Substitutions in a nanobody against a polyketide cyclase/dehydrase/lipid transport protein

The surface covered by this nanobody is built from helices, strands and loops of a polyketide cyclase/dehydrase/lipid transport protein from Actinomycetota. It is rich in aromatic and aliphatic side chains, with histidines scattered among them. All structures and binding outcomes described here are computed, and none has been measured.

Target sequence: MERLSYIDEHAREVDANRDRAWKAVCRVAGTDPANPSGAMTGFAVESAEEPSRLALHGRHWFSRYQLIFELDEHGPGRTTVRAITRAEFPGPHGKVYRALVIGTGGHVLVVRWMLRKIAAAA

Starting nanobody sequence: QLQLVESGGGLVQAGGSLRLSCTASGSTFITGWFRQGPGKEREFVAYISVSSGITYYADSVKGRFTISRDNAKNTLYLQMNSLKSEDTAVYYCAAFRTPNPFGSDVWGKGTRVTVSS

Residues are numbered sequentially along each chain, without an antibody numbering scheme. The binder's third variable loop, CDR3, reaches between the target's strands and its helical segment around His107, while other binder residues cover target Trp61, Phe62 and the helix from Pro92 to Val101. Each design is made from the best sequence so far, called the template, and is compared with it.

Design 1 introduces N100S in CDR3, and predicted affinity rises sharply. Both residues make a backbone hydrogen bond to target Tyr97 and touch Val110, but serine forms a hydrogen bond to target His107, which asparagine only rests against. Binder Thr98 also gains contacts with target Tyr97 and Val110, and binder Phe96 with target Trp61. The shorter side chain probably places its polar group better beside the histidine. This design becomes the template.

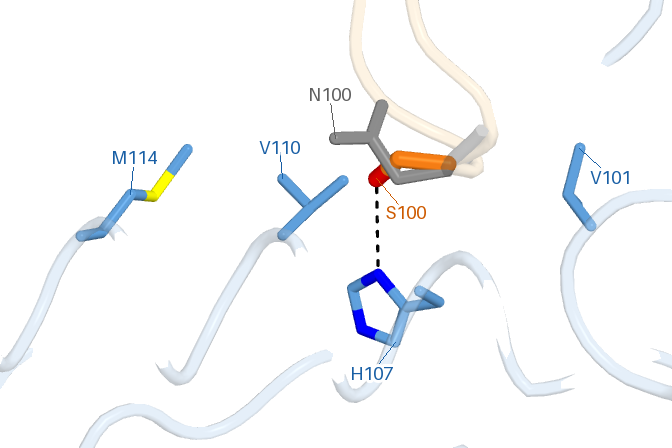
N100S, with the old side chain in gray, the new one in orange, and target Val101, His107, Val110 and Met114 in blue. Dashes in these pictures mark polar contacts in a single prediction; the text follows the consensus of the predictions, so the two can differ.

Design 2 carries S100D, which is predicted to destabilize the complex greatly. No reliable bound arrangement emerges, so the new contacts are unknown. One possible explanation is that a charged carboxylate is costly to remove from water next to the nonpolar Val110 of the target.

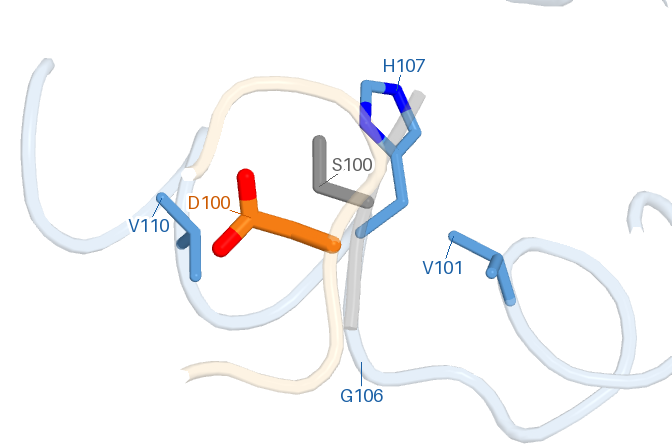
S100D beside target Val101, Gly106, His107 and Val110.

In design 3, I30L+G103A, predicted affinity is higher. Binder Leu30, in the first variable loop, keeps isoleucine's contacts with target Phe62 and Tyr97 but leaves Leu100. In CDR3, Ala103 retains the backbone hydrogen bond to target Tyr65 and adds packing against that residue and His60, as a methyl group filling a small gap might. Binder Phe34 and Phe44 now reach target Phe62, although the contacts that binder Phe96 and Thr98 gained in design 1 disappear. Neither substitution can be credited alone, and both enter the template.

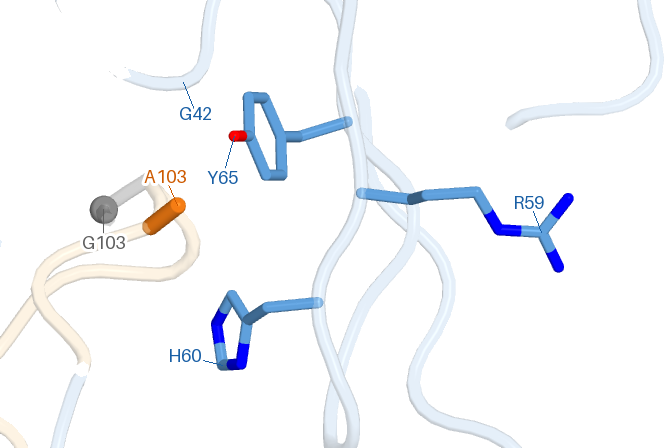
G103A with target Gly42, Arg59, His60 and Tyr65.

With F96R, design 4 has much lower predicted affinity. Binder Phe96, at the base of CDR3, lies against target His60 and Phe62. Arginine forms hydrogen bonds to target His60 and Tyr97 but loses Phe62, and the nanobody shifts, breaking the backbone hydrogen bonds from its Pro99 and Ser100 to the target. The new polar contacts apparently cannot repay this disturbance.

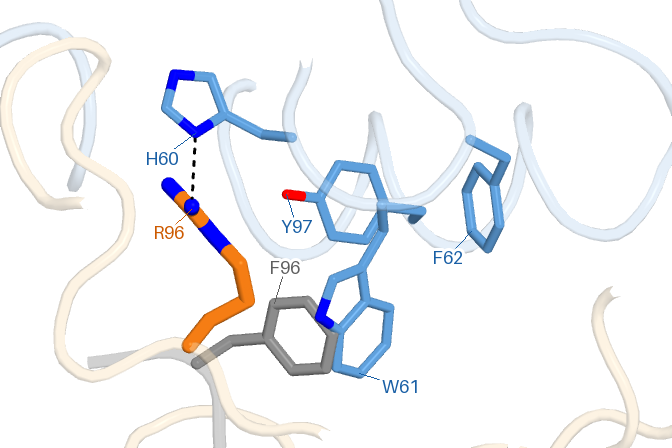
F96R among target His60, Trp61, Phe62 and Tyr97.

Design 5 combines P101L+F102G at the tip of CDR3, and predicted affinity falls steeply. In the template, Pro101 nestles against target Ala87, Phe89, Ile102 and His107, with backbone hydrogen bonds to His60 and Ser63. Binder Phe102 sits among target Phe43, Tyr65, Leu67, Thr85, His107 and Met114. The variant cannot be placed on the target with confidence. Losing both a rigid proline and a large ring plausibly loosens the loop and empties the pocket.

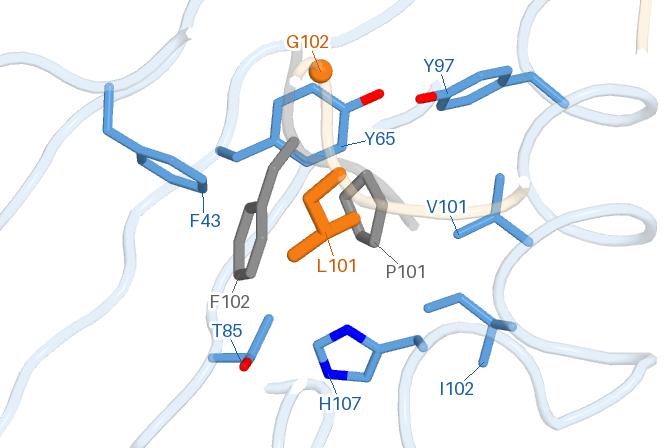
P101L+F102G with target Phe43, Tyr65, Thr85, Ile102 and His107.

The L30T substitution of design 6 is predicted to destabilize the complex strongly. Leucine touches the rings of target Phe62 and Tyr97, whereas the threonine model is too uncertain to assign contacts. A shorter side chain bearing a hydroxyl is probably a poor partner for this aromatic patch.

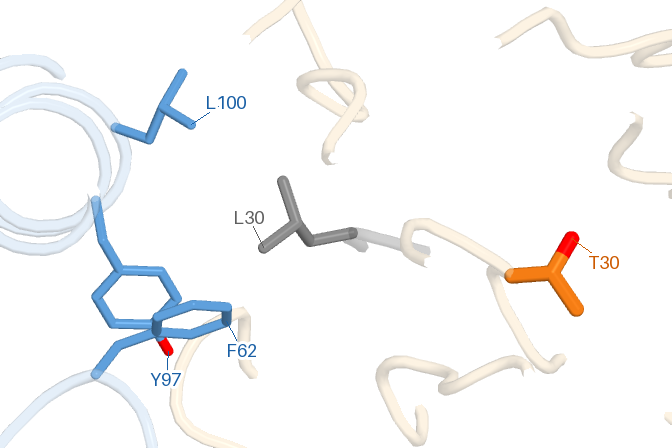
L30T laid onto the template's pose, with target Phe62, Tyr97 and Leu100.

Design 7, P99T, lowers predicted affinity. Binder Pro99 lies against Gly106 and Val110 in the target helix. Threonine preserves the main-chain hydrogen bond to target His107 and adds a bond to the Gly106 backbone, but gives up Val110. Binder Phe34 also parts from target Phe62. Proline's compact shape and rigidity may be worth more here than the added hydrogen bond.

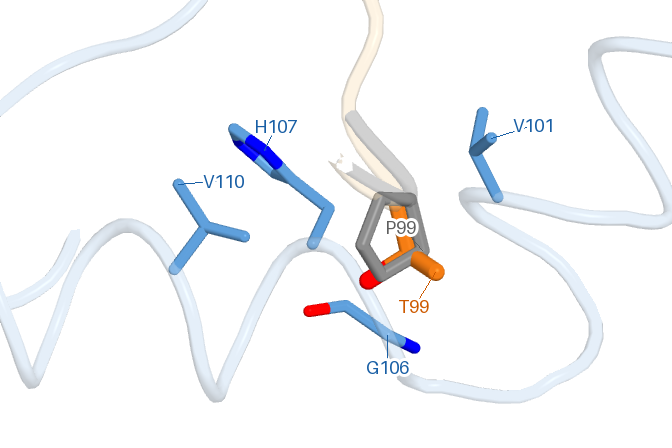
P99T beside target Val101, Gly106, His107 and Val110.

For design 8, P101F+F102L, predicted affinity is far lower. Binder Phe101 finds several nonpolar neighbors but loses the backbone hydrogen bond to target Ser63. Binder Leu102 touches only target Val110, abandoning the pocket that phenylalanine occupied. Both new residues are hydrophobic, which suggests that the loop tip also needs a particular shape.

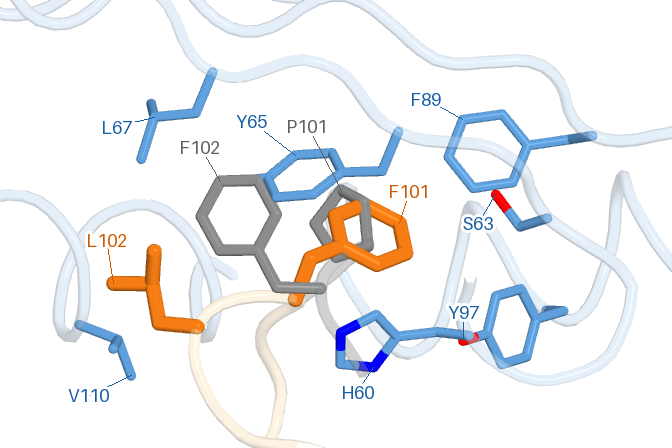
P101F+F102L with target His60, Ser63, Tyr65, Phe89 and Val110.

Design 9 pairs F29V+S52W and shows a large fall in predicted affinity. Binder Phe29 covers target Leu100 and Val101, while the smaller valine makes no lasting contact. In the second variable loop, Ser52 only grazes target Leu100, and tryptophan instead reaches target Thr104. The hydrogen bond from binder Ser100 to target His107 is also lost. The new contact seems insufficient to offset these losses, though either substitution could be responsible.

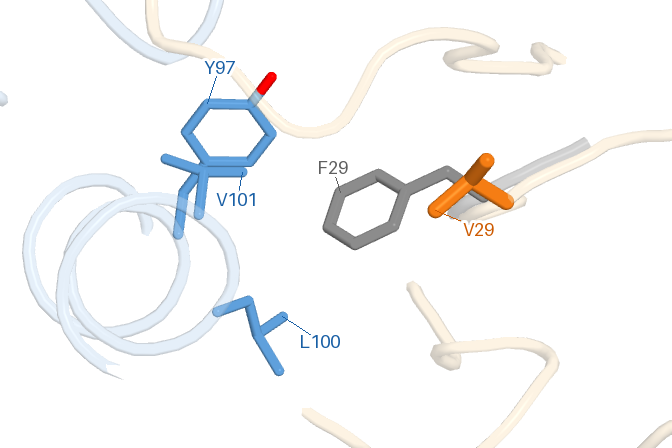
F29V near target Tyr97, Leu100 and Val101.

In design 10, P99F+A103G is predicted to destabilize the complex markedly. Binder Phe99 exchanges target Val110 for Thr104, and binder Gly103 keeps its backbone hydrogen bond but no longer packs against target His60 and Tyr65. Binder Ser100 still touches target His107, though without its hydrogen bond. The loop probably fits less well on both sides of its tip.

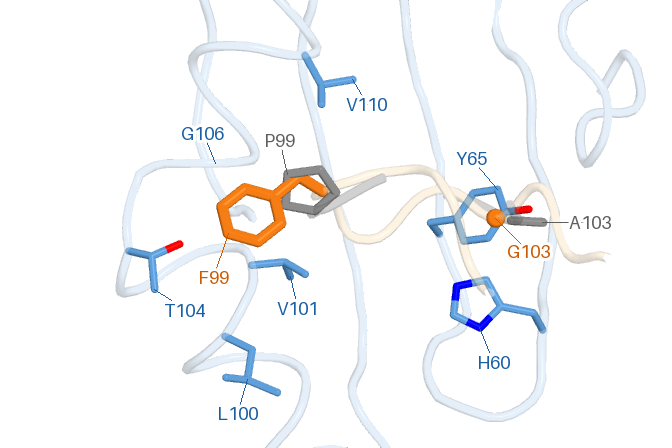
P99F+A103G with target His60, Tyr65, Thr104, Gly106 and Val110.

Design 11 makes the substitution F96L, and predicted affinity is much lower. Leucine retains target His60 and Phe62 and even adds Tyr97, so its own contacts do not explain the result. Farther along the loop, however, binder Ser100 and Ala103 lose their hydrogen bonds to target His107 and Tyr65, respectively. Together with F96R, this suggests that the phenyl ring helps position the rest of CDR3.

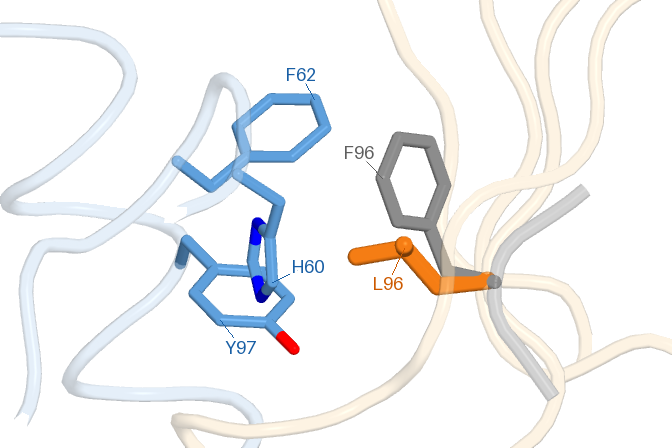
F96L among target His60, Phe62 and Tyr97.

With P101N in design 12, predicted affinity falls sharply. The modelling yields no dependable complex. Asparagine would bring a polar amide near target Ala87, Phe89 and Ile102 and free the backbone from proline's constraint. Because binder Phe102 is unchanged, this design indicates that the proline matters in its own right.

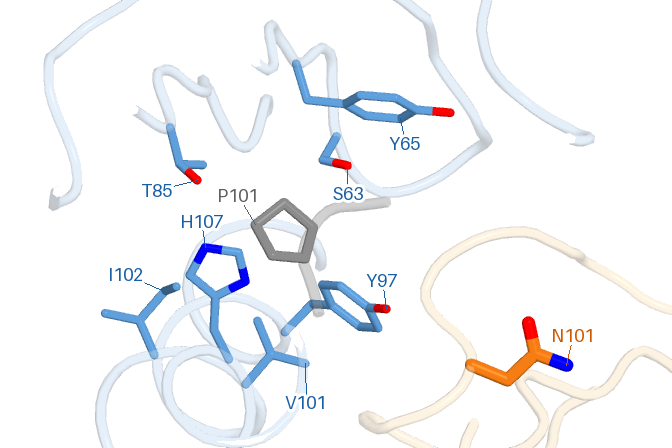
P101N superimposed on the template's pose, with target Ser63, Tyr65, Ile102 and His107.

Design 13, A103G+D105A, has lower predicted affinity. Glycine again gives up the packing against target His60 and Tyr65. Binder Asp105 only brushes target His60, and its replacement has no consistent partner. The missing methyl group at position 103 is a reasonable explanation, in keeping with designs 3 and 10, but none of these designs changes that position alone.

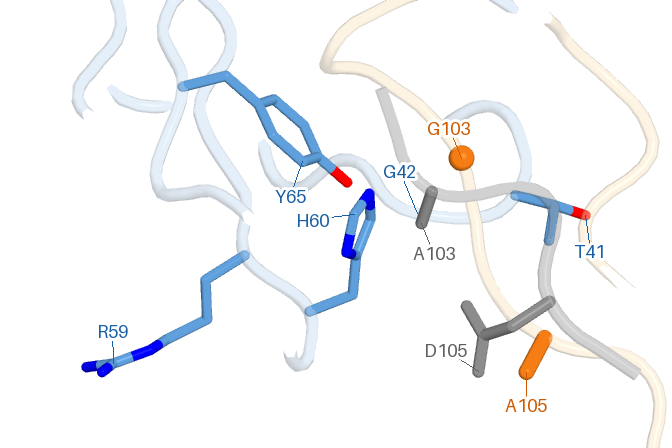
A103G+D105A with target Thr41, Gly42, Arg59, His60 and Tyr65.

The substitutions L30W+S49G in design 14 are predicted to destabilize the complex severely. Binder Trp30 meets target Leu100 in place of Phe62 and Tyr97, while binder Gly49 loses serine's contact with that same leucine. The neighboring binder residue Phe29 also comes away from target Leu100 and Val101. The bulky indole may disrupt packing along this helix, although its effect cannot be separated from that of the glycine.

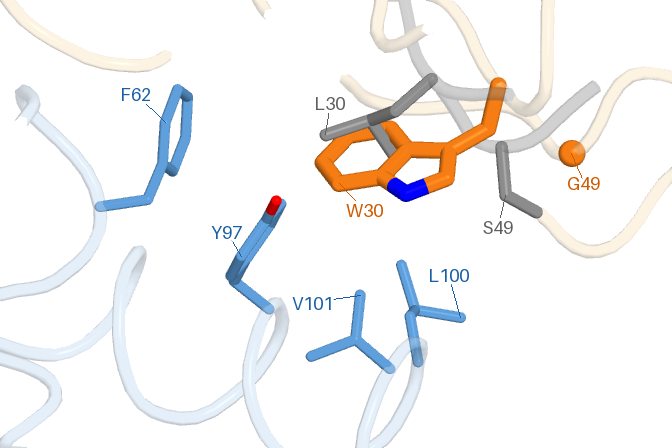
L30W+S49G near target Phe62, Tyr97, Leu100 and Val101.

Design 15 carries F102T, and predicted affinity falls far below that of the template. Threonine touches target Phe43 and Tyr65 but no longer reaches Leu67, Thr85, His107 or Met114. The adjacent binder residue Ala103 loses its packing and its hydrogen bond as well. A small polar residue appears to leave the pocket underfilled.

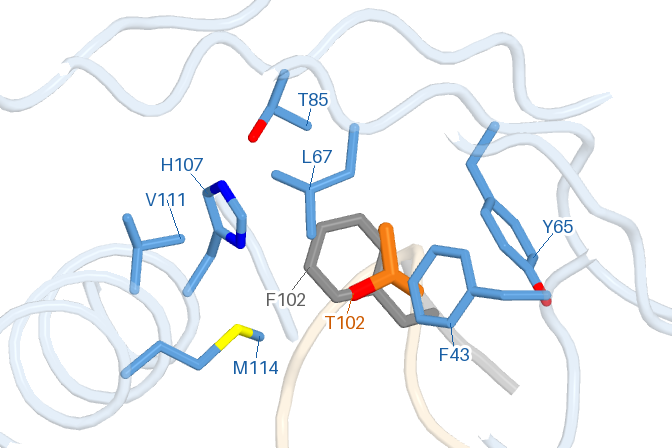
F102T with target Phe43, Tyr65, Leu67, Thr85, His107 and Met114.

In design 16, F102M, predicted affinity is also much lower. Methionine keeps more of phenylalanine's neighbors than threonine does, including target Leu67 and His107, yet it misses Thr85 and Met114, and binder Ala103 suffers the same losses. A flexible hydrophobic chain seems unable to stand in for a broad, flat ring.

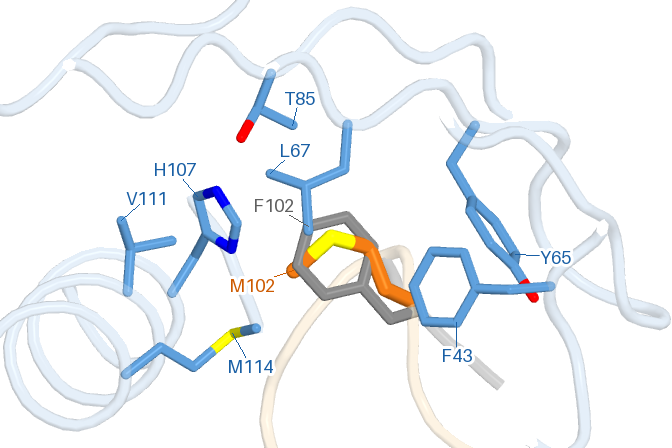
F102M among target Phe43, Tyr65, Leu67, Thr85, His107 and Met114.

Design 17 introduces T98I, which is predicted to stabilize the complex. In the template, Thr98 of CDR3 makes only glancing contact with target Tyr97, whereas isoleucine settles against target Val110. It keeps threonine's branched shape while replacing the hydroxyl with an ethyl group, which probably extends the nonpolar contact along the helix. This substitution is retained.

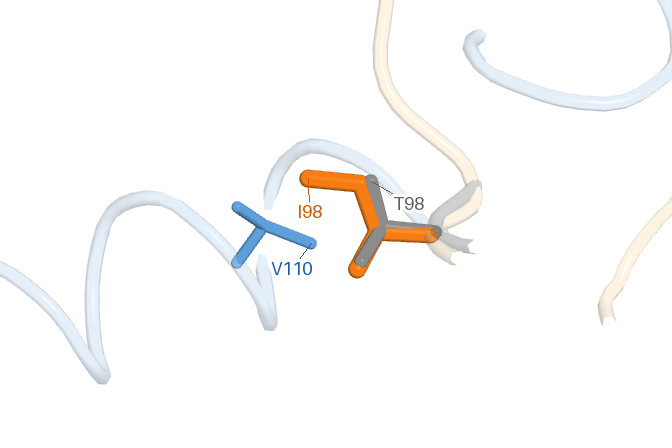
T98I beside target Val110.

The best design overall is design 17, which carries I30L+T98I+N100S+G103A. Its predicted affinity is far higher than that of the starting nanobody, and its interface is modelled with confidence.

Final nanobody sequence: QLQLVESGGGLVQAGGSLRLSCTASGSTFLTGWFRQGPGKEREFVAYISVSSGITYYADSVKGRFTISRDNAKNTLYLQMNSLKSEDTAVYYCAAFRIPSPFASDVWGKGTRVTVSS

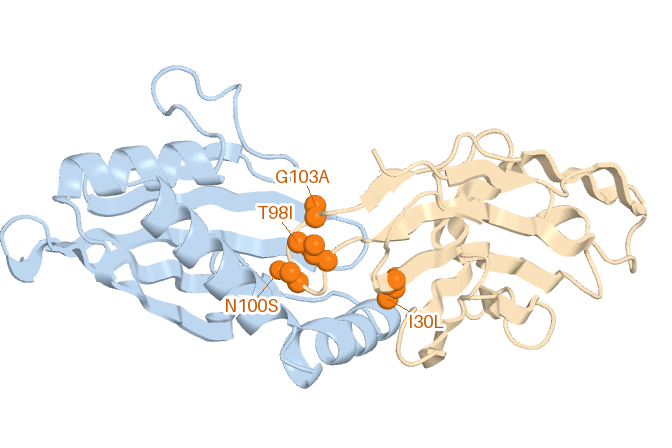
The whole final complex, with the target in pale blue, the binder in pale orange, and side chains that differ from the start as orange spheres.

Against this target, the predictions favor a CDR3 with a rigid proline at binder position 101 and a phenyl ring at 102, seated between the target's strands and helices. They also favor phenylalanine at binder position 96 against target His60 and Phe62, and isoleucine and proline at 98 and 99 against target Val110. Binder position 100 does best with a small, neutral hydrogen-bonding partner for target His107, and 103 probably with a methyl group beside target His60 and Tyr65.

Outside CDR3, the predictions favor a medium-sized aliphatic residue at binder position 30 and, less certainly, an aromatic ring at 29. Binder Phe34, Phe44, Tyr47, Tyr56 and Trp107 together cover target Trp61, Phe62, His93 and Val96, but their tolerance for substitution is untested. The changes to avoid are charge at binder positions 96 and 100, polar side chains at 30, 99, 101 and 102, loss of the ring at 96 or 102, and probably bulky aromatics at 30, 99 and 101.